# Design review: a nanobody against a bacterial phosphoglycolate phosphatase

Target, phosphoglycolate phosphatase from a Leptospiraceae bacterium (possibly one domain of it): MDKIRLLAFDVDGTLFSTENIIAGTYQSAIRRFSESSGENILVPSKEAIINEIGKPVKTIFRNLLPDISEEERDIISRSVLHILCEKIENGEGHYYEGIQETIEGLNQAGFIICAASNGRYPYIESVLKTAGVFSYFDSLVTLDYEKIHQKGEILNVYKQEYRLTSKEILMIGDRASDREAADFAETYFLYCEYGHANPGEVTRYDWKVDSLLGMLGLFGLR

Starting nanobody: QVQLVESGGGLVQAGGSLRLSCAASGYRFFLYNMGWYRQAPGKERELVAGIESGSGSTYYADSVKGRFTISRDNAKNTVYLQMNSLKPEDTAVYYCAARFGRRSDYTYWGQGTQVTVSS

Predicted complex (target, then binder):
């Protein structure tokens, strides 16, 4: 714990939940595209959509809509992002309790705070700005299809650019994919038990918390 | 590591224009906040203009606002400074800077290019 200098936050299921709005957003975007294009595209169920959330965006669309072209999936994907950002900026979705106090407290303690998410930059920016914590985040590296393909690579970017060792970095997240990112980059992992993981999904972690505010206690900052 | 090379400086008459370029070598250029600074003889280096990596937001020193425009081309790993309505007071060595994140400790600097504005 004493060696940690950089906190890399996942967003979905860790800082913010789209659980109540995300499936409807995907369905609306797909339905609008089907109507405007004239193509008869079968709209996936909410359950199918929810089961994909948290994966890289292109993977989600390839799994949900395998029978259309990549170009068509990209059009729908941009529509989803647009609708989602508008909803967030209008106060939809849910921030986990204590986000402002937690992020401010961690910043005041001198940690470098970054995002490590499969979400796209405009989504992450909308979430953090709407929460009033964007200015505390030093960097928001996201996936780039040409150069950065998975969340663990984001952690390696932070290691290299901030000139840190793997054991000076803490990956903070709620899913097995966050554990996998920490394994890939050989960092520590803080499990957010309050998030979106299925029972038994996350079985390994260096530390765990049951709330955002619990992080302040974990670092001795109450 | 990022290496930065400025070009486009020179001698110009007051009221004229110059366009500075800064070529970056580095496969992660798109992650860096880019900026232009300048230093006149006997003065401290000062921020002229900056452009953020993610949002693309720009900012300018008051002394150049409305006259200078910063832009970036991530495909060419290049940042530009369009300088219009140049004044003798703009005479300085202009430096390109690249920074990962918000902390100044992670800043890379070019070697600079001279801009001289004659009255």
């Amino acid at each position: 714990m004493d060696k940690i200098r950089l906190l890399a936050f996942d967003v979905d299921g860790t800082l913010f939940s789209t659980e109540n709005i995300i499936a409807g957003t995907y369905q609306s975007a797909i339905r609008r595209f089907s109507e405007s294009s004239g193509e008869n595209i079968l709209v996936p169920s909410k359950e199918a959509i929810i089961n994909e959330i948290g994966k890289p965006v292109k993977t989600i669309f390839r799994n949900l809509l395998p029978d259309i072209s990549e170009e068509e999936r990209d059009i729908i994907s941009r529509s989803v992002l647009h609708i989602l950002c508008e909803k967030i900026e209008n106060g939809e979705g849910h921030y986990y309790e204590g986000i402002q106090e937690t992020i401010e407290g961690l910043n005041q303690a001198g940690f470098i705070i970054c995002a490590a998410s499969n979400g796209r930059y405009p989504y992450i920016e909308s979430v953090l700005k709407t929460a009033g914590v964007f200015s505390y985040f030093d960097s928001l590296v996201t996936l780039d299809y040409e150069k950065i393909h998975q969340k663990g690579e984001i952690l390696n970017v932070y290691k290299q650019e901030y000139r840190l060792t793997s054991k000076e970095i803490l990956m903070i997240g709620d899913r097995a994919s966050d554990r996998e990112a920490a394994d890939f980059a050989e960092t520590y992992f803080l499990y957010c038990e309050y998030g979106h993981a299925n029972p038994g999904e996350v079985t390994r972690y260096d530390w765990k918390v049951d709330s955002l505010l619990g992080m302040l206690g974990l670092f001795g900052l109450r | 590591q990022v290496q930065l090379v400025e070009s486009g400086g020179g001698l110009v008459q007051a009221g004229g224009s110059l366009r500075l370029s800064c070529a970056a070598s580095g496969y992660r250029f798109f992650l860096y906040n880019m900026g232009w600074y300048r230093q006149a003889p006997g003065k401290e280096r000062e921020l002229v203009a900056g452009i953020e990596s993610g949002s693309g937001s720009t900012y300018y020193a008051d002394s150049v606002k409305g006259r200078f425009t910063i832009s970036r081309d991530n495909a060419k790993n290049t940042v530009y400074l369009q300088m219009n309505s140049l004044k003798p007071e703009d005479t300085a060595v202009y430096y390109c800077a690249a920074r990962f994140g918000r902390r100044s400790d992670y800043t890379y600097w070019g070697q600079g290019t001279q801009v001289t504005v004659s009255s």

Residues are numbered sequentially along each chain as shown. No binding was measured for this review: the structures, and every effect described, are computed predictions.

The target enzyme removes phosphate from phosphoglycolate. The starting nanobody was modelled against a mixed patch on its surface. One side held V157, Y158, Q160, E161 and Y162; the other held S135, F137 and D138, with the strand residues S139 and V141 between them and the loop residues D144 and K147 at the edge. The binder reached this patch with CDR1 and CDR3. F100 in CDR3 lay against V157, Y158 and Y162, among others, while R102 and R103 worked around D138. In CDR1, R28 and Y32 both engaged E161, F30 sat over D144 and K147, and L31 touched V141. Each candidate below was compared with the baseline, meaning the best design up to that point.

## 1. G101Y

The swap fell in CDR3, between F100 and R102. G101 has no side chain, and it only grazed the target's D138 and Y162. Introduced into the baseline, G101Y was predicted to produce a large loss in binding, so the baseline stayed as it was. The model found no reliable placement for the variant, so its contacts cannot be read. A likely reason is size: a bulky ring had to fit where the baseline had almost nothing.

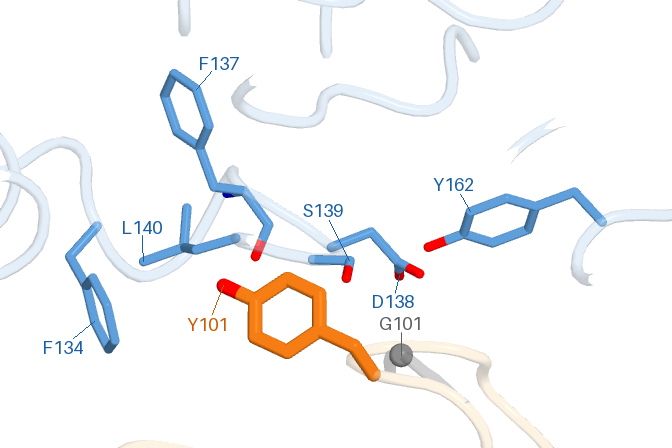
Close-up of G101Y laid onto the earlier design's pose, with the old residue gray, the new side chain orange and target residues, including D138 and Y162, in blue. Throughout, dashed lines are the polar contacts of just the one model drawn; the discussion ignores those that don't recur across predictions.

## 2. R28Y

R28, in CDR1, lay against the target's V157, hydrogen-bonded to Q160 and formed a salt bridge with E161. By the model's reckoning, the R28Y variant was a far stronger binder than the baseline, and it became the new baseline. Y28 gave up the polar contacts and sat against I148 and V157. Nearby, the binder's Y27 gained contact with K147, while F100 lost V141. The likely reason is that an aromatic ring suits the greasy I148 and V157 better than a charged side chain does.

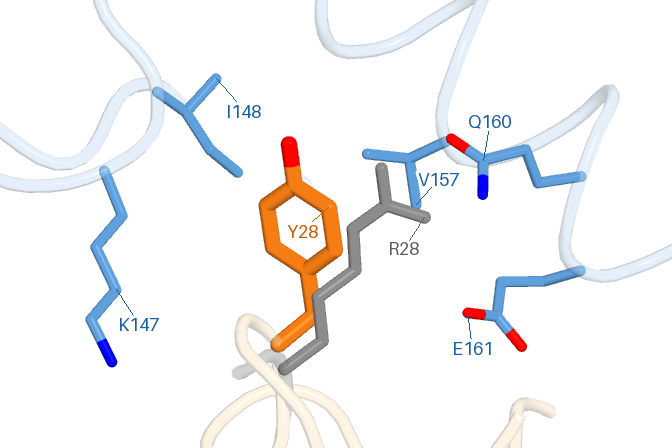
Close-up of R28Y, with the target's I148, V157, Q160 and E161 among the residues drawn.

## 3. S104Q/T107S

Both positions are in CDR3, and neither S104 nor T107 had a steady contact with the target. Tried together, the swaps raised predicted binding plainly, and the pair was carried forward. Q104 now hydrogen-bonded to D138 and lay against it; S107 still touched nothing. Elsewhere, Q1 gained a backbone hydrogen bond to E161, R102 reached F134 and R103 hydrogen-bonded to N107, though R103 lost I112 and F100 lost S139. Glutamine's polar side chain probably suited the charged D138, but this candidate alone could not separate the two swaps.

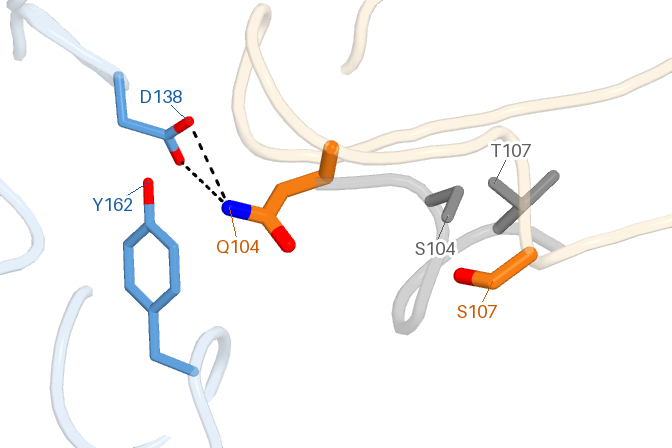
Close-up of S104Q/T107S, with the target's D138 and Y162 drawn.

## 4. Q104F

This swap returned to position 104, where Q104 hydrogen-bonded to the target's D138 and rested against it. Quick pass on Q104F: it seemed to hurt predicted binding, by a clear margin, and the baseline was kept. F104 turned to Y162 instead. R103 gained a salt bridge with D138 but lost Y136 and its hydrogen bond to the backbone of S135. Phenylalanine's side chain cannot hydrogen-bond, which probably made it a poorer partner for D138.

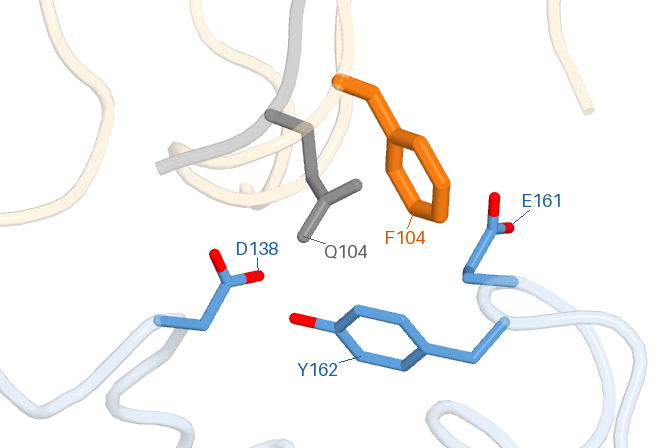
Close-up of Q104F, with the target's D138, E161 and Y162 drawn.

## 5. F30L/R102I

F30, in CDR1, covered the target's D144, K147 and I148. R102, in CDR3, used its side chain to hydrogen-bond to the backbones of F134 and F137, lay against F134 and D138, and paired backbone to backbone with D138. From what the model said, F30L/R102I likely diminished binding severely; it was not adopted. L30 touched Y145 and K147. I102 kept the backbone pairing and lay against F134, D138 and L140, but its side chain could not hydrogen-bond, a probable part of the loss. The two swaps' shares remain unknown.

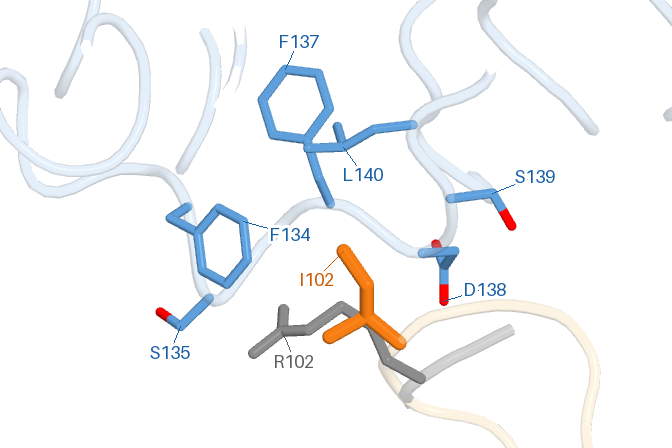
Close-up of R102I from the F30L/R102I candidate, with the target's F134, F137, D138 and L140 among the residues drawn.

## 6. Y28N/Y32L

Both swaps were in CDR1. Y28 sat against the target's I148 and V157; Y32 hydrogen-bonded to E161 and lay against it. Introduced into the baseline, Y28N/Y32L was predicted to produce a large loss in binding, and the baseline held. N28 only brushed K147, and L32 had no steady contact. The backbone hydrogen bonds from Q1 to E161 and from Y27 to K147 also disappeared. Asparagine is probably too small and polar to cover I148 and V157, while leucine cannot hydrogen-bond to E161 through its side chain.

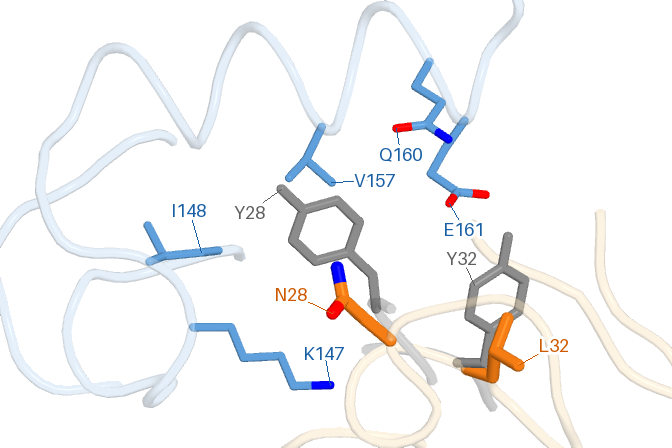
Close-up of Y28N/Y32L, with the target's I148, V157 and E161 among the residues drawn.

## 7. Y32H/F100S

Y32 again started with its hydrogen bond to, and contact with, the target's E161. F100, in CDR3, covered V157, Y158, E161 and Y162. By the model's reckoning, the Y32H/F100S variant was a far weaker binder than the baseline, which remained in place. H32 kept the hydrogen bond to E161. S100 hydrogen-bonded to E161 as well, but no longer covered V157, Y158 or Y162. Serine is small and polar, so the lost hydrophobic cover probably mattered, though Y32H may have contributed.

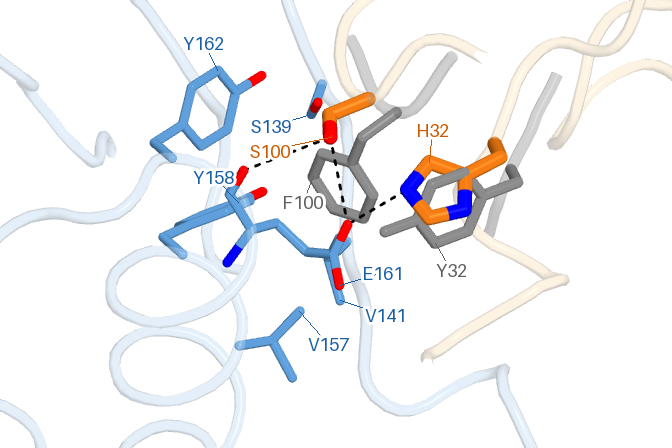
Close-up of Y32H/F100S, with the target's V157, Y158, E161 and Y162 among the residues drawn.

## 8. F100M/R102K

The same F100 was swapped again, this time alongside R102, whose side chain hydrogen-bonded to the backbones of the target's F134 and F137. Tried F100M/R102K; binding to the target dropped steeply, per model, and the swaps were dropped. M100 kept V157, Y158 and E161 but lost Y162. K102 kept both side-chain hydrogen bonds but no longer lay against F134 and D138. Methionine lacks an aromatic ring to set against Y162, which may have contributed, but the contacts changed too little to explain so large a drop.

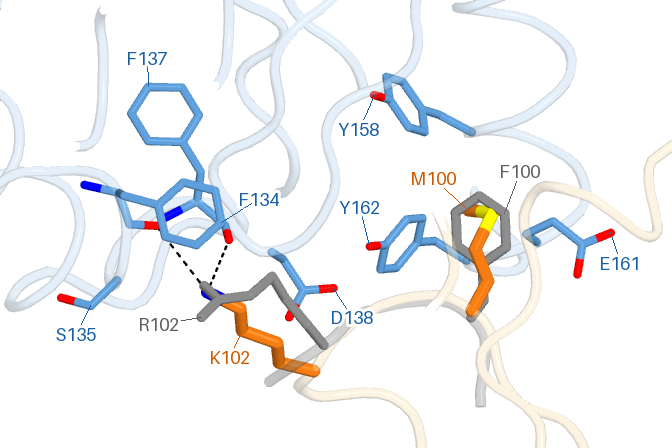
Close-up of F100M/R102K, with the target's F134, F137, D138 and Y162 among the residues drawn.

## 9. Y28L/Y32L/S53G

Here Y28, against the target's I148 and V157, and Y32, on E161, changed together with S53, a CDR2 residue that only grazed Y121. Quick pass on Y28L/Y32L/S53G: it seemed to hurt predicted binding badly, and the baseline stood. L28 kept V157 but lost I148, L32 had no steady contact, and G53 still just grazed Y121. F30 shifted from D144 and K147 to Y145. Leucine is hydrophobic but not aromatic, and it offers E161 no hydrogen bond, so either tyrosine's loss could have contributed.

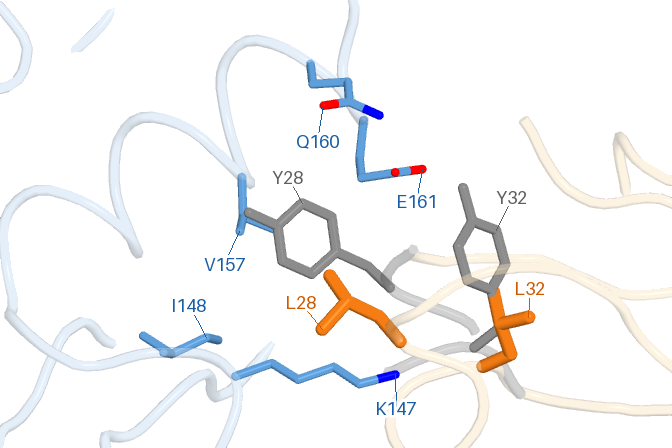
Close-up of Y28L/Y32L from the triple swap, with the target's I148, V157 and E161 among the residues drawn.

## 10. Y32K

This swap tested position 32 alone, replacing the tyrosine that hydrogen-bonded to the target's E161 and lay against it. From what the model said, Y32K likely diminished binding, plainly though not drastically, and it was not carried forward. K32 formed a salt bridge with E161, as opposite charges would allow. However, Q1 lost its backbone hydrogen bond to E161, Y28 lost I148 and R102 lost F134, while F100 gained S139 and V141. The new charge pair probably did not make up for the tyrosine's ring and the contacts lost around it.

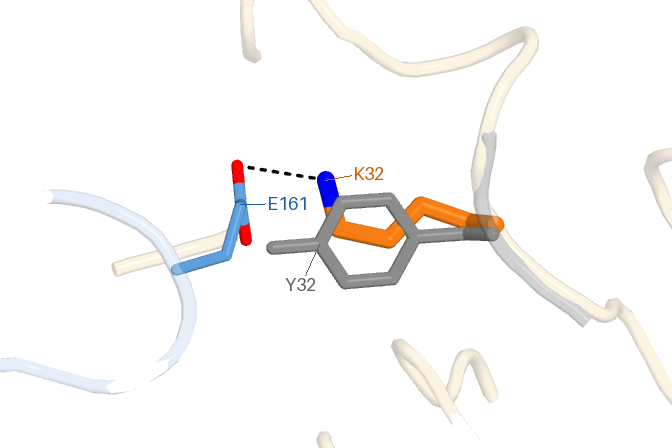
Close-up of Y32K, with the target's E161 drawn.

## 11. Y27V

Y27, in CDR1, made a backbone hydrogen bond to the target's K147 and also lay against it. Introduced into the baseline, Y27V was predicted to produce no clear net change in binding, so the baseline was left unchanged. V27 kept the backbone hydrogen bond but lost the side-chain contact, and the neighboring Y28 lost I148. Since the surviving bond came from the backbone, the smaller side chain probably cost little here.

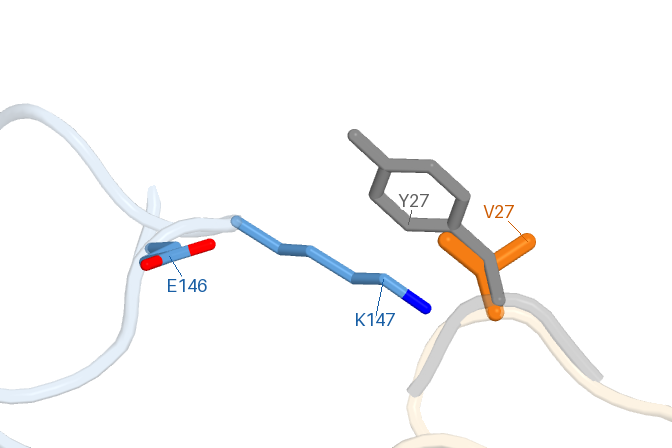
Close-up of Y27V, with the target's E146 and K147 drawn.

## 12. N33H/R99K/D105P

These swaps were spread over CDR1 (N33) and CDR3 (R99 and D105). None of the three old residues had a steady contact with the target. By the model's reckoning, the N33H/R99K/D105P variant was a stronger binder than the baseline, by a plain margin, and it became the new baseline. H33, K99 and P105 did not touch the target steadily either; the only gain listed was R102 reaching F137. That contact hardly explains the result, and no single swap can be credited.

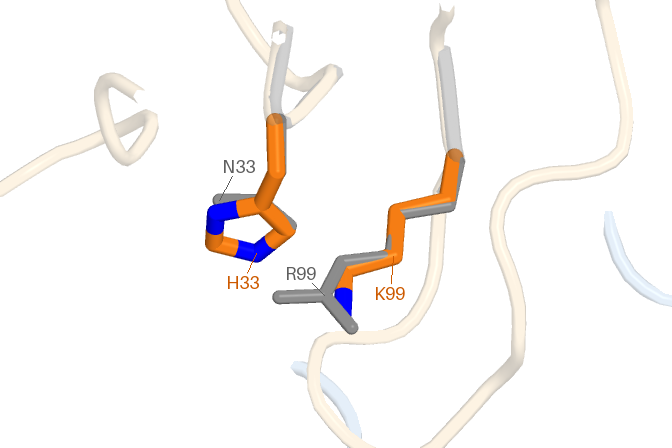
Close-up of N33H/R99K from the triple swap, with no target residue close enough to be drawn.

## 13. Y27P/Y32M

Y27 still held the target's K147 through its backbone and side chain, and Y32 still hydrogen-bonded to E161. Tried Y27P/Y32M; binding to the target dropped, per model, by a plain margin, and the baseline was retained. P27 kept the backbone hydrogen bond but not the side-chain contact. M32 merely skimmed E161, and Q1 lost its backbone hydrogen bond to the same residue. Methionine is a poor hydrogen-bonding partner for a charged glutamate, which probably contributed, though the swaps were not separated.

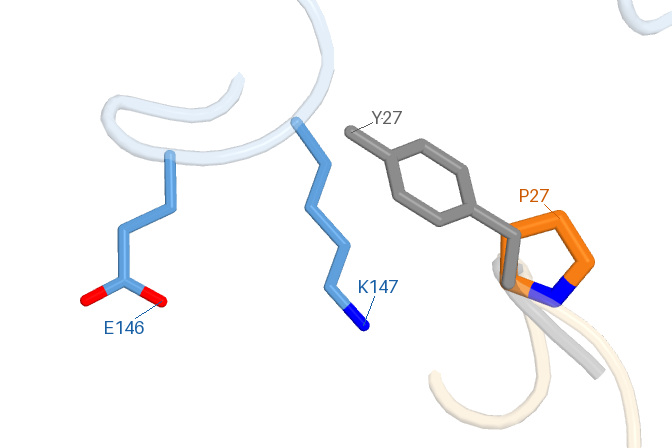
Close-up of Y27P from the Y27P/Y32M candidate, with the target's E146 and K147 drawn.

## 14. Y27E/R102E/Q104N

Y27 held the target's K147, R102 hydrogen-bonded through its side chain to the backbones of F134 and F137, and Q104 hydrogen-bonded to D138. Quick pass on Y27E/R102E/Q104N: it seemed to hurt predicted binding severely, and the baseline stayed. E27 scarcely met K147. E102 kept its backbone pairing with D138 but lost the bonds to F134 and F137, and the shorter N104 only grazed D138. Placing a negative glutamate beside the negative D138 was probably unfavorable, although three swaps shared the loss.

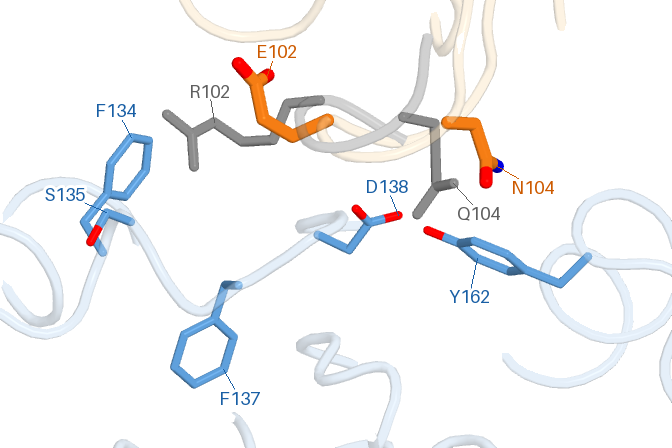
Close-up of R102E/Q104N from the triple swap, with the target's F134, F137 and D138 among the residues drawn.

## 15. Y28Q

Position 28 was now changed alone, starting from the tyrosine that sat against the target's I148 and V157. From what the model said, Y28Q likely diminished binding by a large margin, and the tyrosine was kept. Q28 only grazed V157. Y27 lost both its contacts with K147, and Q1 lost its backbone hydrogen bond to E161. Glutamine's polar side chain was probably a poor match for the hydrophobic pair.

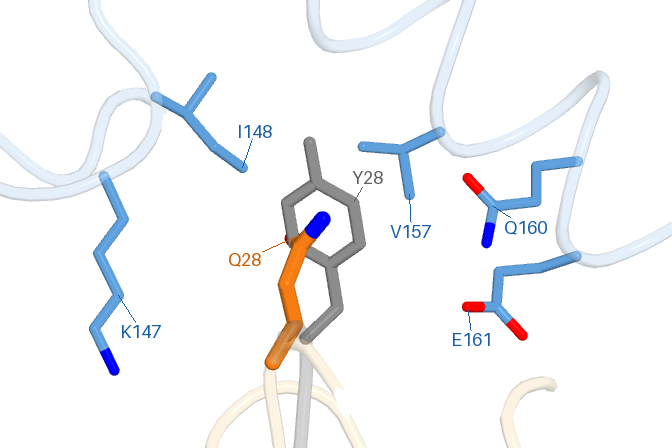
Close-up of Y28Q, with the target's K147, I148, V157 and E161 among the residues drawn.

## 16. Y27L/L31I/S55G

Y27 held the target's K147, L31 (CDR1) lay against V141, and S55 (CDR2) grazed Y121 and E125. Introduced into the baseline, Y27L/L31I/S55G was predicted to produce a large loss in binding, and it was not adopted. L27 and G55 had no steady contact, and I31 moved to Y145. Y28 lost V157, F30 lost K147 and Q1 lost its backbone bond to E161. Leucine and isoleucine are alike in size and greasiness, so side-chain chemistry alone does not explain the loss at position 31, and the shares remain unresolved.

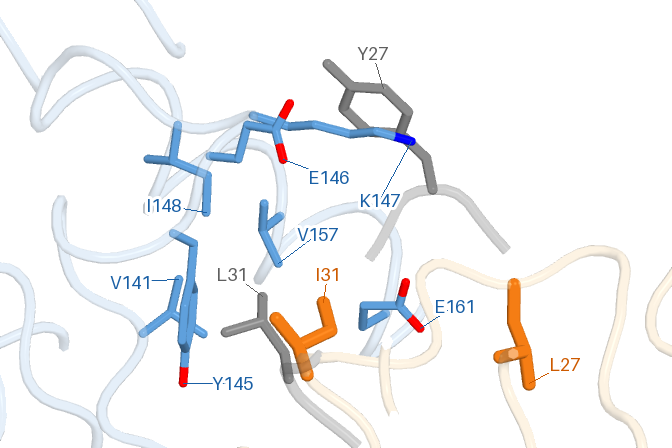
Close-up of Y27L/L31I from the triple swap, with the target's V141, Y145, K147 and V157 among the residues drawn.

## The final design

The best design overall was the one from candidate 12, carrying R28Y, S104Q, T107S, N33H, R99K and D105P. It was predicted to bind far better than the start.

Final nanobody: QVQLVESGGGLVQAGGSLRLSCAASGYYFFLYHMGWYRQAPGKERELVAGIESGSGSTYYADSVKGRFTISRDNAKNTVYLQMNSLKPEDTAVYYCAAKFGRRQPYSYWGQGTQVTVSS

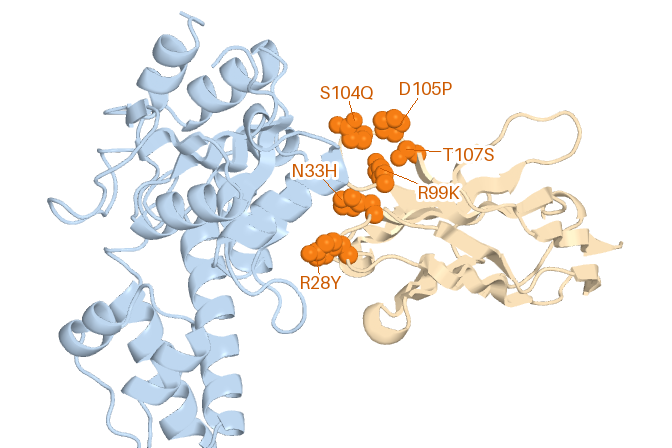
The whole final complex, with the target pale blue, the binder pale orange and the side chains that differ from the start shown as orange spheres.

## What this target wants from a binder

The predictions favored an aromatic residue at position 28, set against the target's I148 and V157. Tyrosine beat arginine and glutamine in single swaps; asparagine and leucine also lost, but in combinations. At position 32 they favored tyrosine on E161: lysine lost on its own despite its salt bridge, and histidine, leucine and methionine lost alongside other changes.

In CDR3, keep F100 over V157, Y158 and Y162, and R102 on the backbones of F134 and F137. Every replacement tried at either position came with a large predicted loss, but always in company, so this advice is less certain. At 104, a polar side chain long enough to reach D138 was favored; phenylalanine lost alone, and asparagine lost in a combination. Leave G101 small.

Position 27 looked more tolerant, since valine was neutral, provided the backbone bond to K147 survives. The gain from N33H/R99K/D105P is worth keeping as a set until the swaps are tested separately. Above all, avoid trading hydrophobic cover on I148 and V157 for polar groups, and avoid adding negative charge near D138.